# Mutating a nanobody against CsgE

A tryptophan sits on a loop of CsgE, the curli production assembly/transport component from Alcanivorax, a few residues before a helical arginine. Such a pair offers a binder both a broad ring and a positive charge.

Target sequence: MWRAPRTALCITALFCLPPPATAQNEMDMGLVVDQTISPVGKRFYQQFSSERHYLFPDTPFTVAIYEQPSARSGSIITIKAFDTPLKRFVLSFAYHWDDDRVQALVRAVEIEVRRLKLNSLLVNNPDLAKDGY

Starting nanobody: QVQLQESGGGLVQAGGSLRLSCAASGTIRRIESMGWYRQAPGKEREFVAAISHSGGANYADSVKGRFTISRDNAKNTVYLQMNSLKPEDTAVYYCAVVVTDDDTFESREYWGQGTQVTVSS

Backbone model:
């Protein structure tokens, strides 16, 4: 009487429960802060921000995009979170990254942001590491 | 580890045309963009045109409608078709290539030695 219903209900109920978007972060969603300067930088910001909203609509983490224009090749982009540089690269004057390329960068940044936040929590709250069983 | 070889410069009358070529060779993982810059005597080097791996192109305002950039990914070669040339286009034209690491997104820039373009009145 007890075997099939409880096992199927637990698995099915977990997948059918409310989506995370209802409870978390709609009012506290992380931003992509625009610190770009050039038209190419603005296009990169817009594409990065758009892809991040698509891939991680519920992210609570703010990232910032900084630009240092270069006279030779384009701009140097620095992406930061928690005042920590995560990525630094040259954005060419012919900025035309495929959406797939921008998505790969967005995923890489999000992984590093989450890693930084987790490390911060463990350092400041040792009891969380005890419960991380 | 990347070498660039430019060609196609020379002397041409105003209103004429030239086609520049630049071939990249060496140890190349991904060429994110290829482009052209120019430097006239007594002036700073300026952007002319660039093209991404996917074929997206960008031009300086001064050359829009007159210059066309194209790229052959199989040959790692970029071309600049320069039409309706003006004396103001007289400069040394430099090929530039941006190579990006797929995993870290770190970039490196490589520059050609330049080719002279002279447009006479």
């Amino acid at each position: 009487m007890w075997r099939a219903p409880r096992t199927a209900l637990c698995i099915t109920a977990l997948f059918c429960l409310p989506p995370p978007a209802t409870a978390q972060n709609e009012m506290d969603m992380g931003l992509v802060v625009d610190q770009t300067i050039s038209p190419v930088g603005k296009r990169f910001y817009q594409q990065f921000s758009s892809e991040r909203h698509y891939l991680f609509p519920d992210t609570p983490f703010t990232v910032a995009i900084y630009e240092q224009p270069s006279a030779r090749s384009g701009s140097i982009i620095t992406i930061k979170a928690f005042d920590t540089p995560l990525k630094r690269f040259v954005l060419s004057f012919a900025y035309h990254w495929d959406d797939d390329r921008v998505q790969a960068l967005v995923r890489a940044v999000e992984i590093e942001v989450r890693r930084l936040k987790l490390n911060s929590l463990l350092v400041n709250n040792p009891d969380l590491a005890k419960d991380g069983y | 580890q990347v070498q660039l070889q430019e060609s196609g410069g020379g002397l041409v009358q105003a209103g004429g045309s030239l086609r520049l070529s630049c071939a990249a060779s060496g140890t190349i993982r991904r060429i994110e963009s290829m482009g052209w810059y120019r430097q006239a005597p007594g002036k700073e080097r300026e952007f002319v045109a660039a093209i991404s791996h996917s074929g997206g192109a960008n031009y300086a305002d001064s050359v829009k409608g007159r210059f066309t950039i194209s790229r052959d990914n199989a040959k790692n070669t970029v071309y600049l078709q320069m039409n309706s040339l003006k004396p103001e286009d007289t400069a040394v034209y430099y090929c530039a290539v941006v190579v990006t690491d797929d995993d870290t997104f770190e970039s490196r820039e490589y520059w050609g030695q330049g080719t002279q373009v002279t447009v006479s009145s």

Every structure and change in binding described here was predicted by computation, and none was measured. Each variant was made from, and compared with, the best design so far, called the working design. Numbering is sequential along each chain, not by an antibody scheme, and residues belong to the binder unless assigned to the target.

## Variant 1: R30->E/S107->W

R30 in CDR1 and S107 in CDR3 had no assignable partners, because the starting design lacked a reliable pose. The substitutions reduced predicted affinity. The pose remained uncertain, leaving no structural explanation.

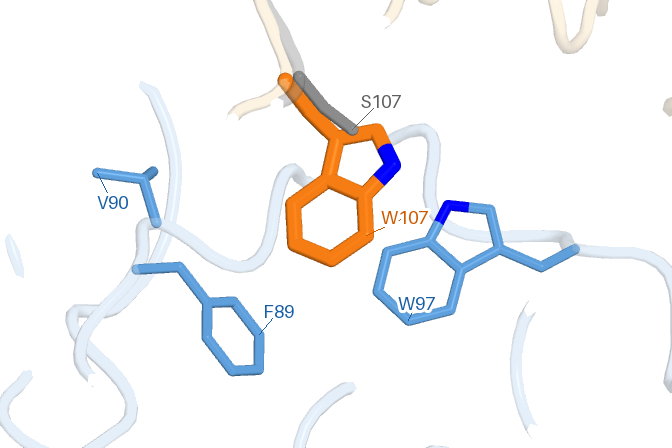
S107->W near target F89, V90 and W97, with the old binder laid onto the new pose (old side chain gray, new orange, target residues blue). Each close-up shows one of several predicted models, with close polar atoms joined by dashes; the text counts only contacts that most of the models share.

## Variant 2: E32->R/S52->G

These mutations reversed a CDR1 charge and removed a CDR2 side chain, neither with known contacts. In their presence, modelled binding appeared diminished. Again the binder could not be placed with confidence.

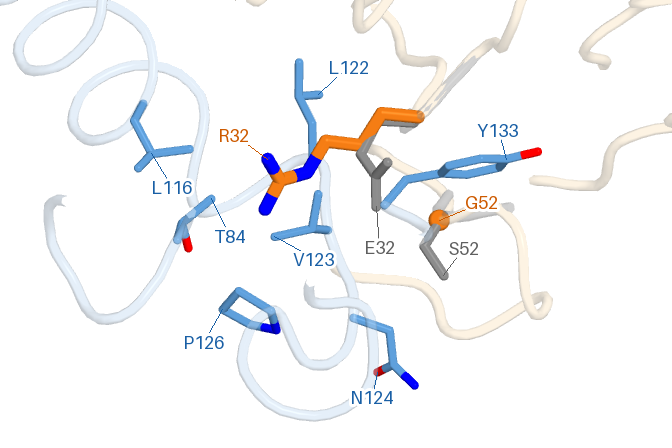
E32->R/S52->G near target L122, V123 and N124, with the old binder laid onto the new pose.

## Variant 3: S52->Y/S54->D

Two CDR2 serines without established partners became an aromatic and an acidic residue. Carrying both, the binder was expected to attach less firmly. No dependable pose emerged to show why.

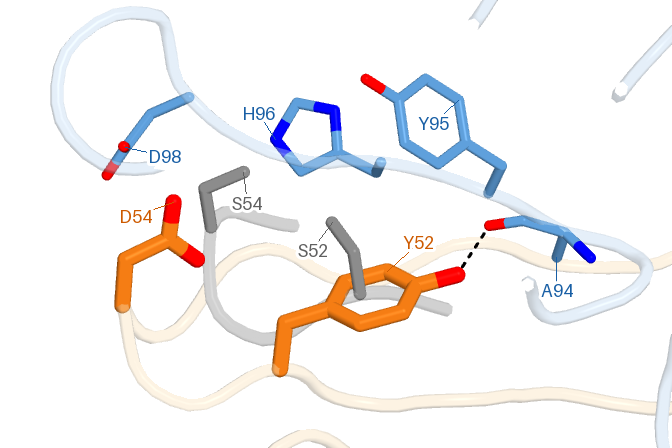
S52->Y/S54->D with target A94, Y95, H96 and D98.

## Variant 4: G56->Y/V98->I

G56 in CDR2 and V98 in CDR3, both without defined contacts, were enlarged. Predicted recognition improved greatly, and this variant became the working design.

A credible pose now appeared, with Y56 against target A94 and H96, and I98 against target V90 and S92. Added nonpolar surface probably helped seat the binder, although neither mutation was tested alone.

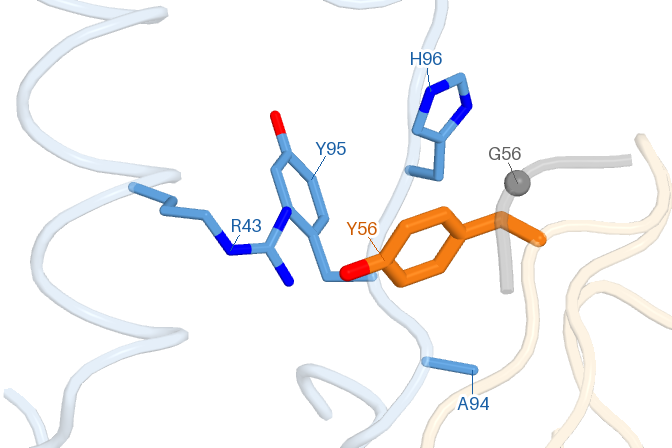
G56->Y with target R43, A94, Y95 and H96.

## Variant 5: R30->K/T104->V

R30 lay near the like charge of target R101, while T104 in CDR3 made a backbone hydrogen bond to target K87. The substitutions sharply reduced predicted affinity.

K30 kept the unfavorable charge and V104 kept the bond. Elsewhere, F105 exchanged target W97 for A108, and S52 and S54 lost their contacts with target A94 and H96. These indirect losses may explain the cost.

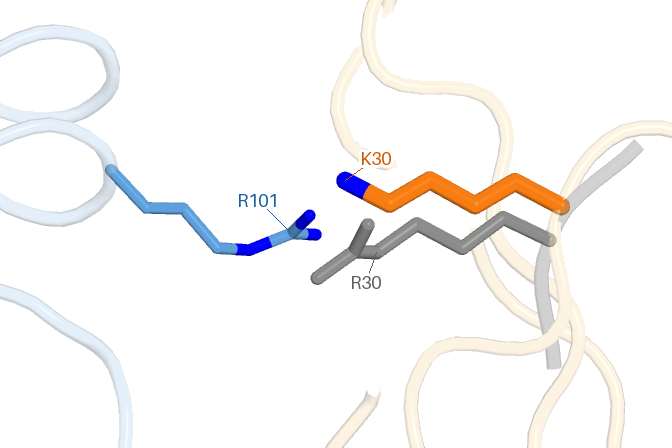
R30->K with target R101.

## Variant 6: T100->I/F105->Q

In CDR3, T100 grazed target R101, and F105 rested on target W97, R101, A104 and L105. With these mutations, computed binding appeared diminished.

I100 packed against target R101 and Q105 hydrogen-bonded to it, but Q105 missed target W97, and D102 lost its salt bridge to the arginine. A polar amide was probably a poor replacement for a ring on this largely hydrophobic patch.

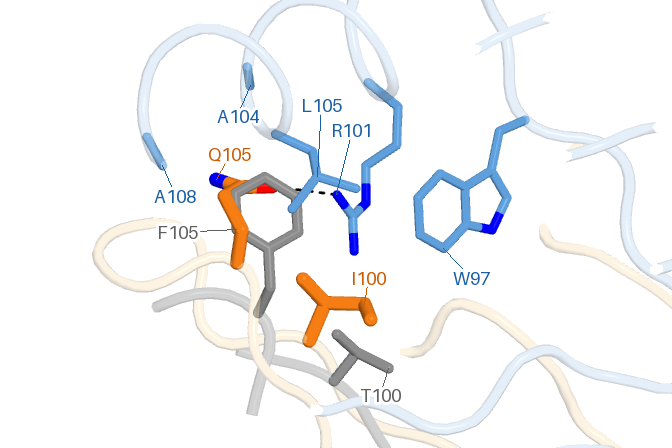
T100->I/F105->Q with target W97, R101, A104 and L105.

## Variant 7: S52->I/D102->E/F105->Y

S52 touched target A94, D102 in CDR3 paired with target R101, and F105 covered the hydrophobic patch. Carrying three larger side chains, the binder was predicted to attach far less firmly. Its pose became unreliable, so crowding was plausible but could not be traced to any one mutation.

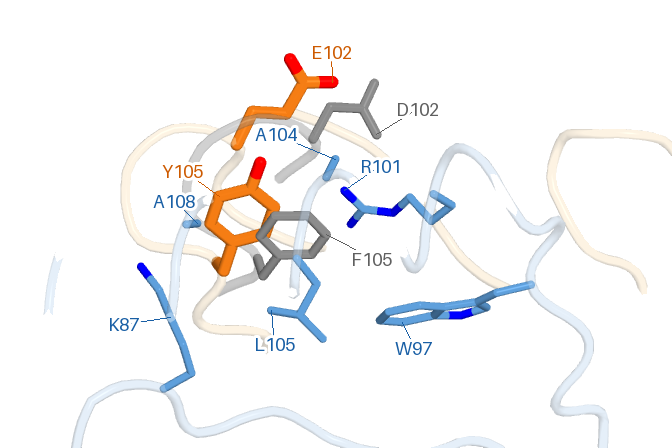
D102->E/F105->Y with target K87, W97, R101 and L105.

## Variant 8: E32->P/D102->W/F105->W

E32 packed against and hydrogen-bonded to target W97 and, like D102, formed a salt bridge with target R101. F105 touched both target residues. In this variant, predicted recognition was far poorer than in the working design.

No trustworthy pose remained. Removing both acidic partners of the arginine may have been costly, and proline may also have distorted CDR1.

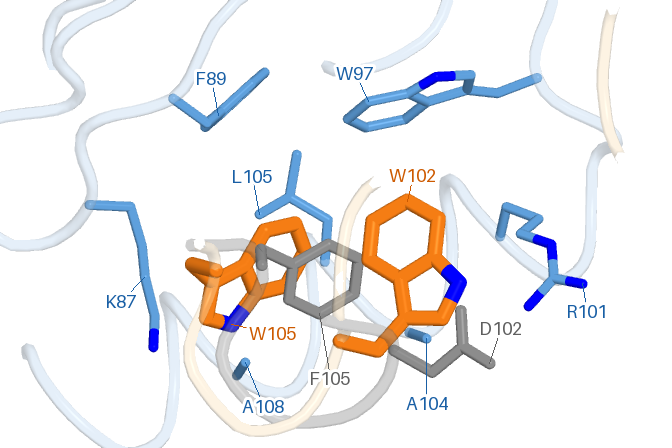
D102->W/F105->W with target F89, W97, R101 and L105.

## Variant 9: S54->E/T104->D/F105->Y

S54 and T104 hydrogen-bonded to target H96 and K87, respectively, while F105 lay against the target helix. The substitutions greatly reduced computed affinity.

E54 and D104 only brushed those partners, and E32 and S52 lost packing contacts. Y105 gained a hydrogen bond to the backbone of target L105, which apparently could not offset the losses.

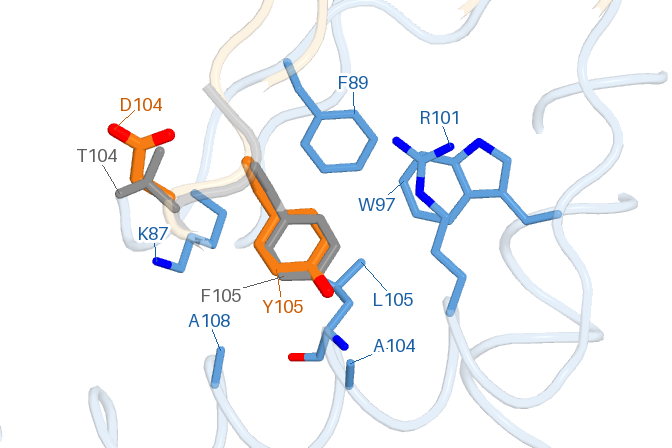
T104->D/F105->Y with target K87, W97, A104 and L105.

## Variant 10: S52->R/T100->S

S52 sat against target A94, and T100 just reached target R101. In the presence of these mutations, modelled binding appeared much diminished. The pose was no longer clear, though a long, positive arginine might have fitted poorly in a space that held serine.

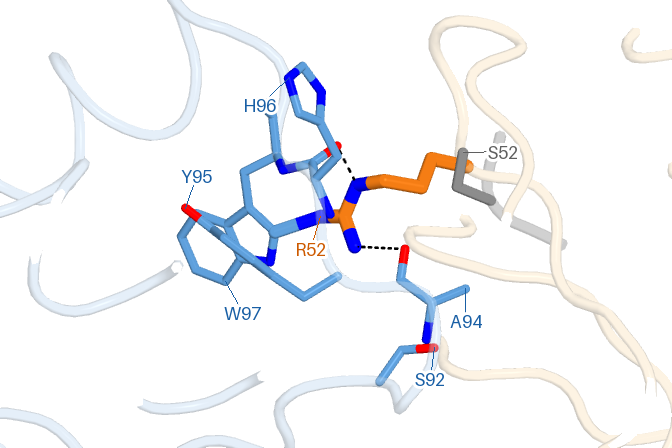
S52->R with target S92, A94, H96 and W97.

## Variant 11: A50->P/S52->T/T100->I

A50 in CDR2 skimmed target A94 alongside S52, and T100 skimmed target R101. Carrying these mutations, the binder was expected to attach about as firmly, and the working design was retained.

P50 packed against target F93 and A94, and T52 preserved serine's contact. Losses elsewhere, including the bond from S54 to target H96, may have cancelled the added packing.

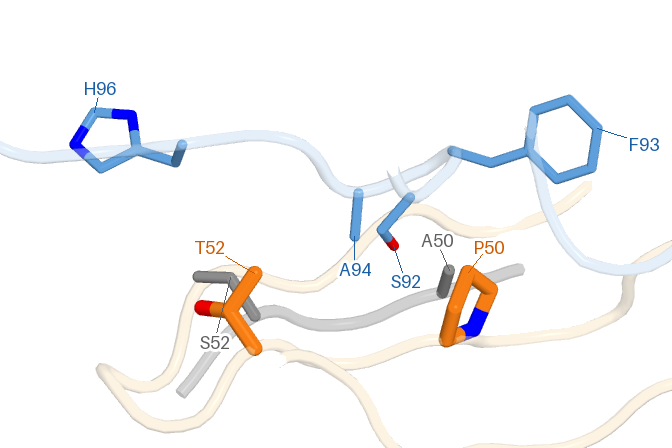
A50->P/S52->T with target S92, F93, A94 and H96.

## Variant 12: A50->G/I51->V/Y56->H

In CDR2, A50 and I51 lightly touched target A94, while Y56 spanned target A94 and H96. Predicted recognition roughly equalled that of the working design, which stayed in place.

G50 and V51 remained marginal contacts, and H56 kept only target H96. A smaller ring seemed sufficient in this combination.

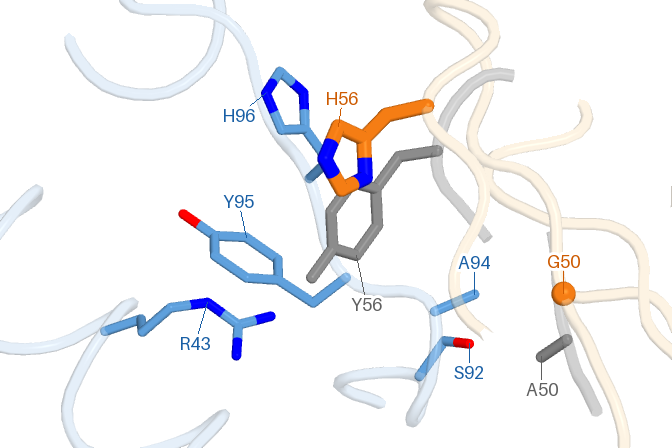
A50->G/Y56->H with target R43, A94, Y95 and H96.

## Variant 13: S54->T/T100->L/D103->E

S54 hydrogen-bonded to target H96, T100 scarcely met target R101, and D103 in CDR3 had no steady partner. The substitutions enhanced predicted affinity, and all three were carried forward.

T54 preserved the bond, E103 remained free, and L100 packed against target W97 and R101, although E32 and S107 lost some packing. Leucine's nonpolar reach plausibly helped, but its effect was not isolated, and combinations with isoleucine there had brought no gain.

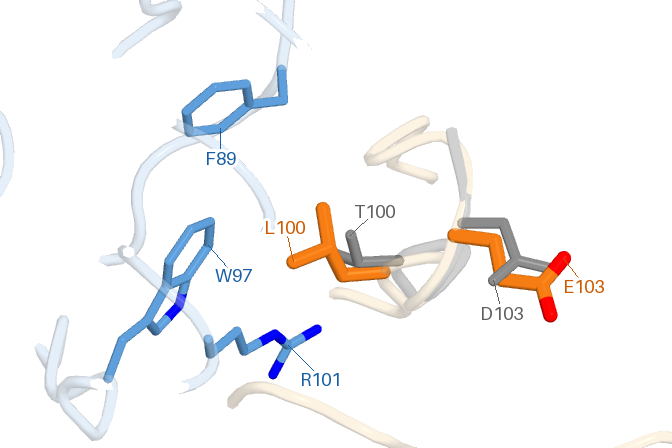
T100->L/D103->E with target F89, W97 and R101.

## Variant 14: D102->Y/F105->W

D102 held its salt bridge to target R101, and F105 now contacted target W97, A104 and L105. With both mutations, computed binding appeared enhanced, giving a new working design.

Y102 both hydrogen-bonded to and lay against target R101, while W105 added target K87 and R101 to the old ring's contacts. E32 regained its packing against target W97. Broader packing apparently outweighed hydrogen bonds lost at T54 and T104. W105 had also appeared in variant 8, suggesting that its companions caused that decline.

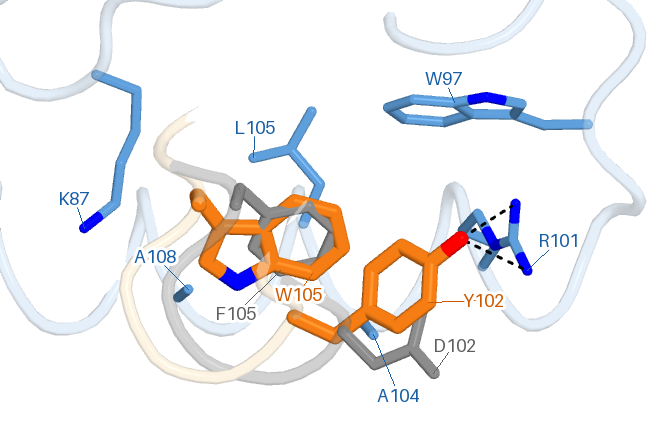
D102->Y/F105->W with target K87, W97, R101 and L105.

## Variant 15: I98->Y/E109->W

I98 contacted target S73, V90 and S92. E109, also in CDR3, touched target R72 and V90 and hydrogen-bonded to both the backbone and side chain of target S73. Carrying two aromatics here, the binder was predicted to attach far less firmly.

It had no reliable placement. The rings may have overfilled this region, and tryptophan could not accept hydrogen bonds as glutamate did.

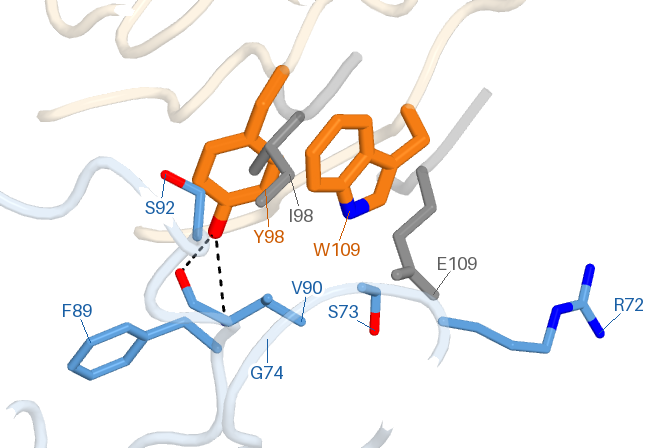
I98->Y/E109->W with target R72, S73, V90 and S92.

## Variant 16: E32->Q/Y56->D

E32 engaged target W97 and R101, and Y56 leaned on target A94 and H96. In this variant, predicted recognition was far poorer than in the working design. The pose became uncertain, perhaps because a salt bridge and a packing ring disappeared together.

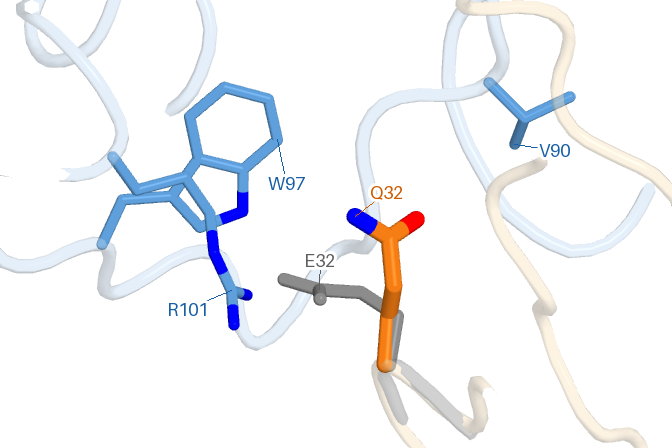
E32->Q near target V90, W97 and R101, with the variant laid onto the earlier design's pose.

## What the predictions favored

Variant 14 was the best design, with a confidently modelled interface and far better predicted binding than the start. It carried S54->T/G56->Y/V98->I/T100->L/D102->Y/D103->E/F105->W.

Final nanobody: QVQLQESGGGLVQAGGSLRLSCAASGTIRRIESMGWYRQAPGKEREFVAAISHTGYANYADSVKGRFTISRDNAKNTVYLQMNSLKPEDTAVYYCAVIVLDYETWESREYWGQGTQVTVSS

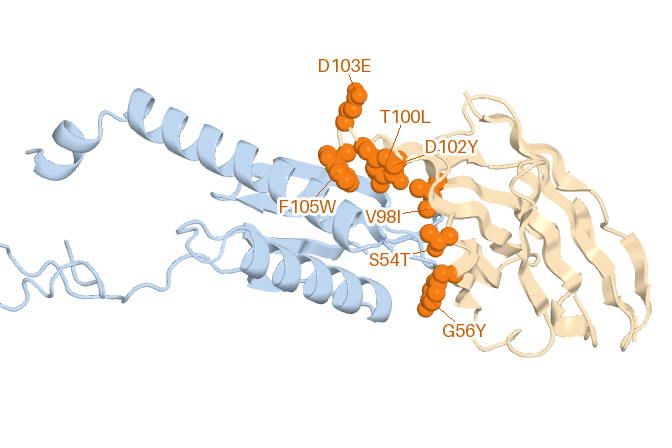
The final complex, with the target pale blue, the binder pale orange and side chains that differ from the start as orange spheres.

The predictions favored surrounding target W97 and R101 with an acid at binder position 32, leucine at 100, and the aromatics Y102 and W105. They also favored an aliphatic residue at 98 against target V90 and S92, a ring at 56 beside target H96, and glutamate at 109 bonding to target S73. The unmutated framework aromatics Y37, F47 and W111 extended the interface over target R72, S73 and F93.

The predictions disfavored combinations that removed the acid at 32, put bulky residues at 52, placed acids at 54 or 56, replaced the ring at 105 with an amide, or introduced aromatics at 98 and 109. Because every variant combined mutations, these preferences for individual positions remained inferences.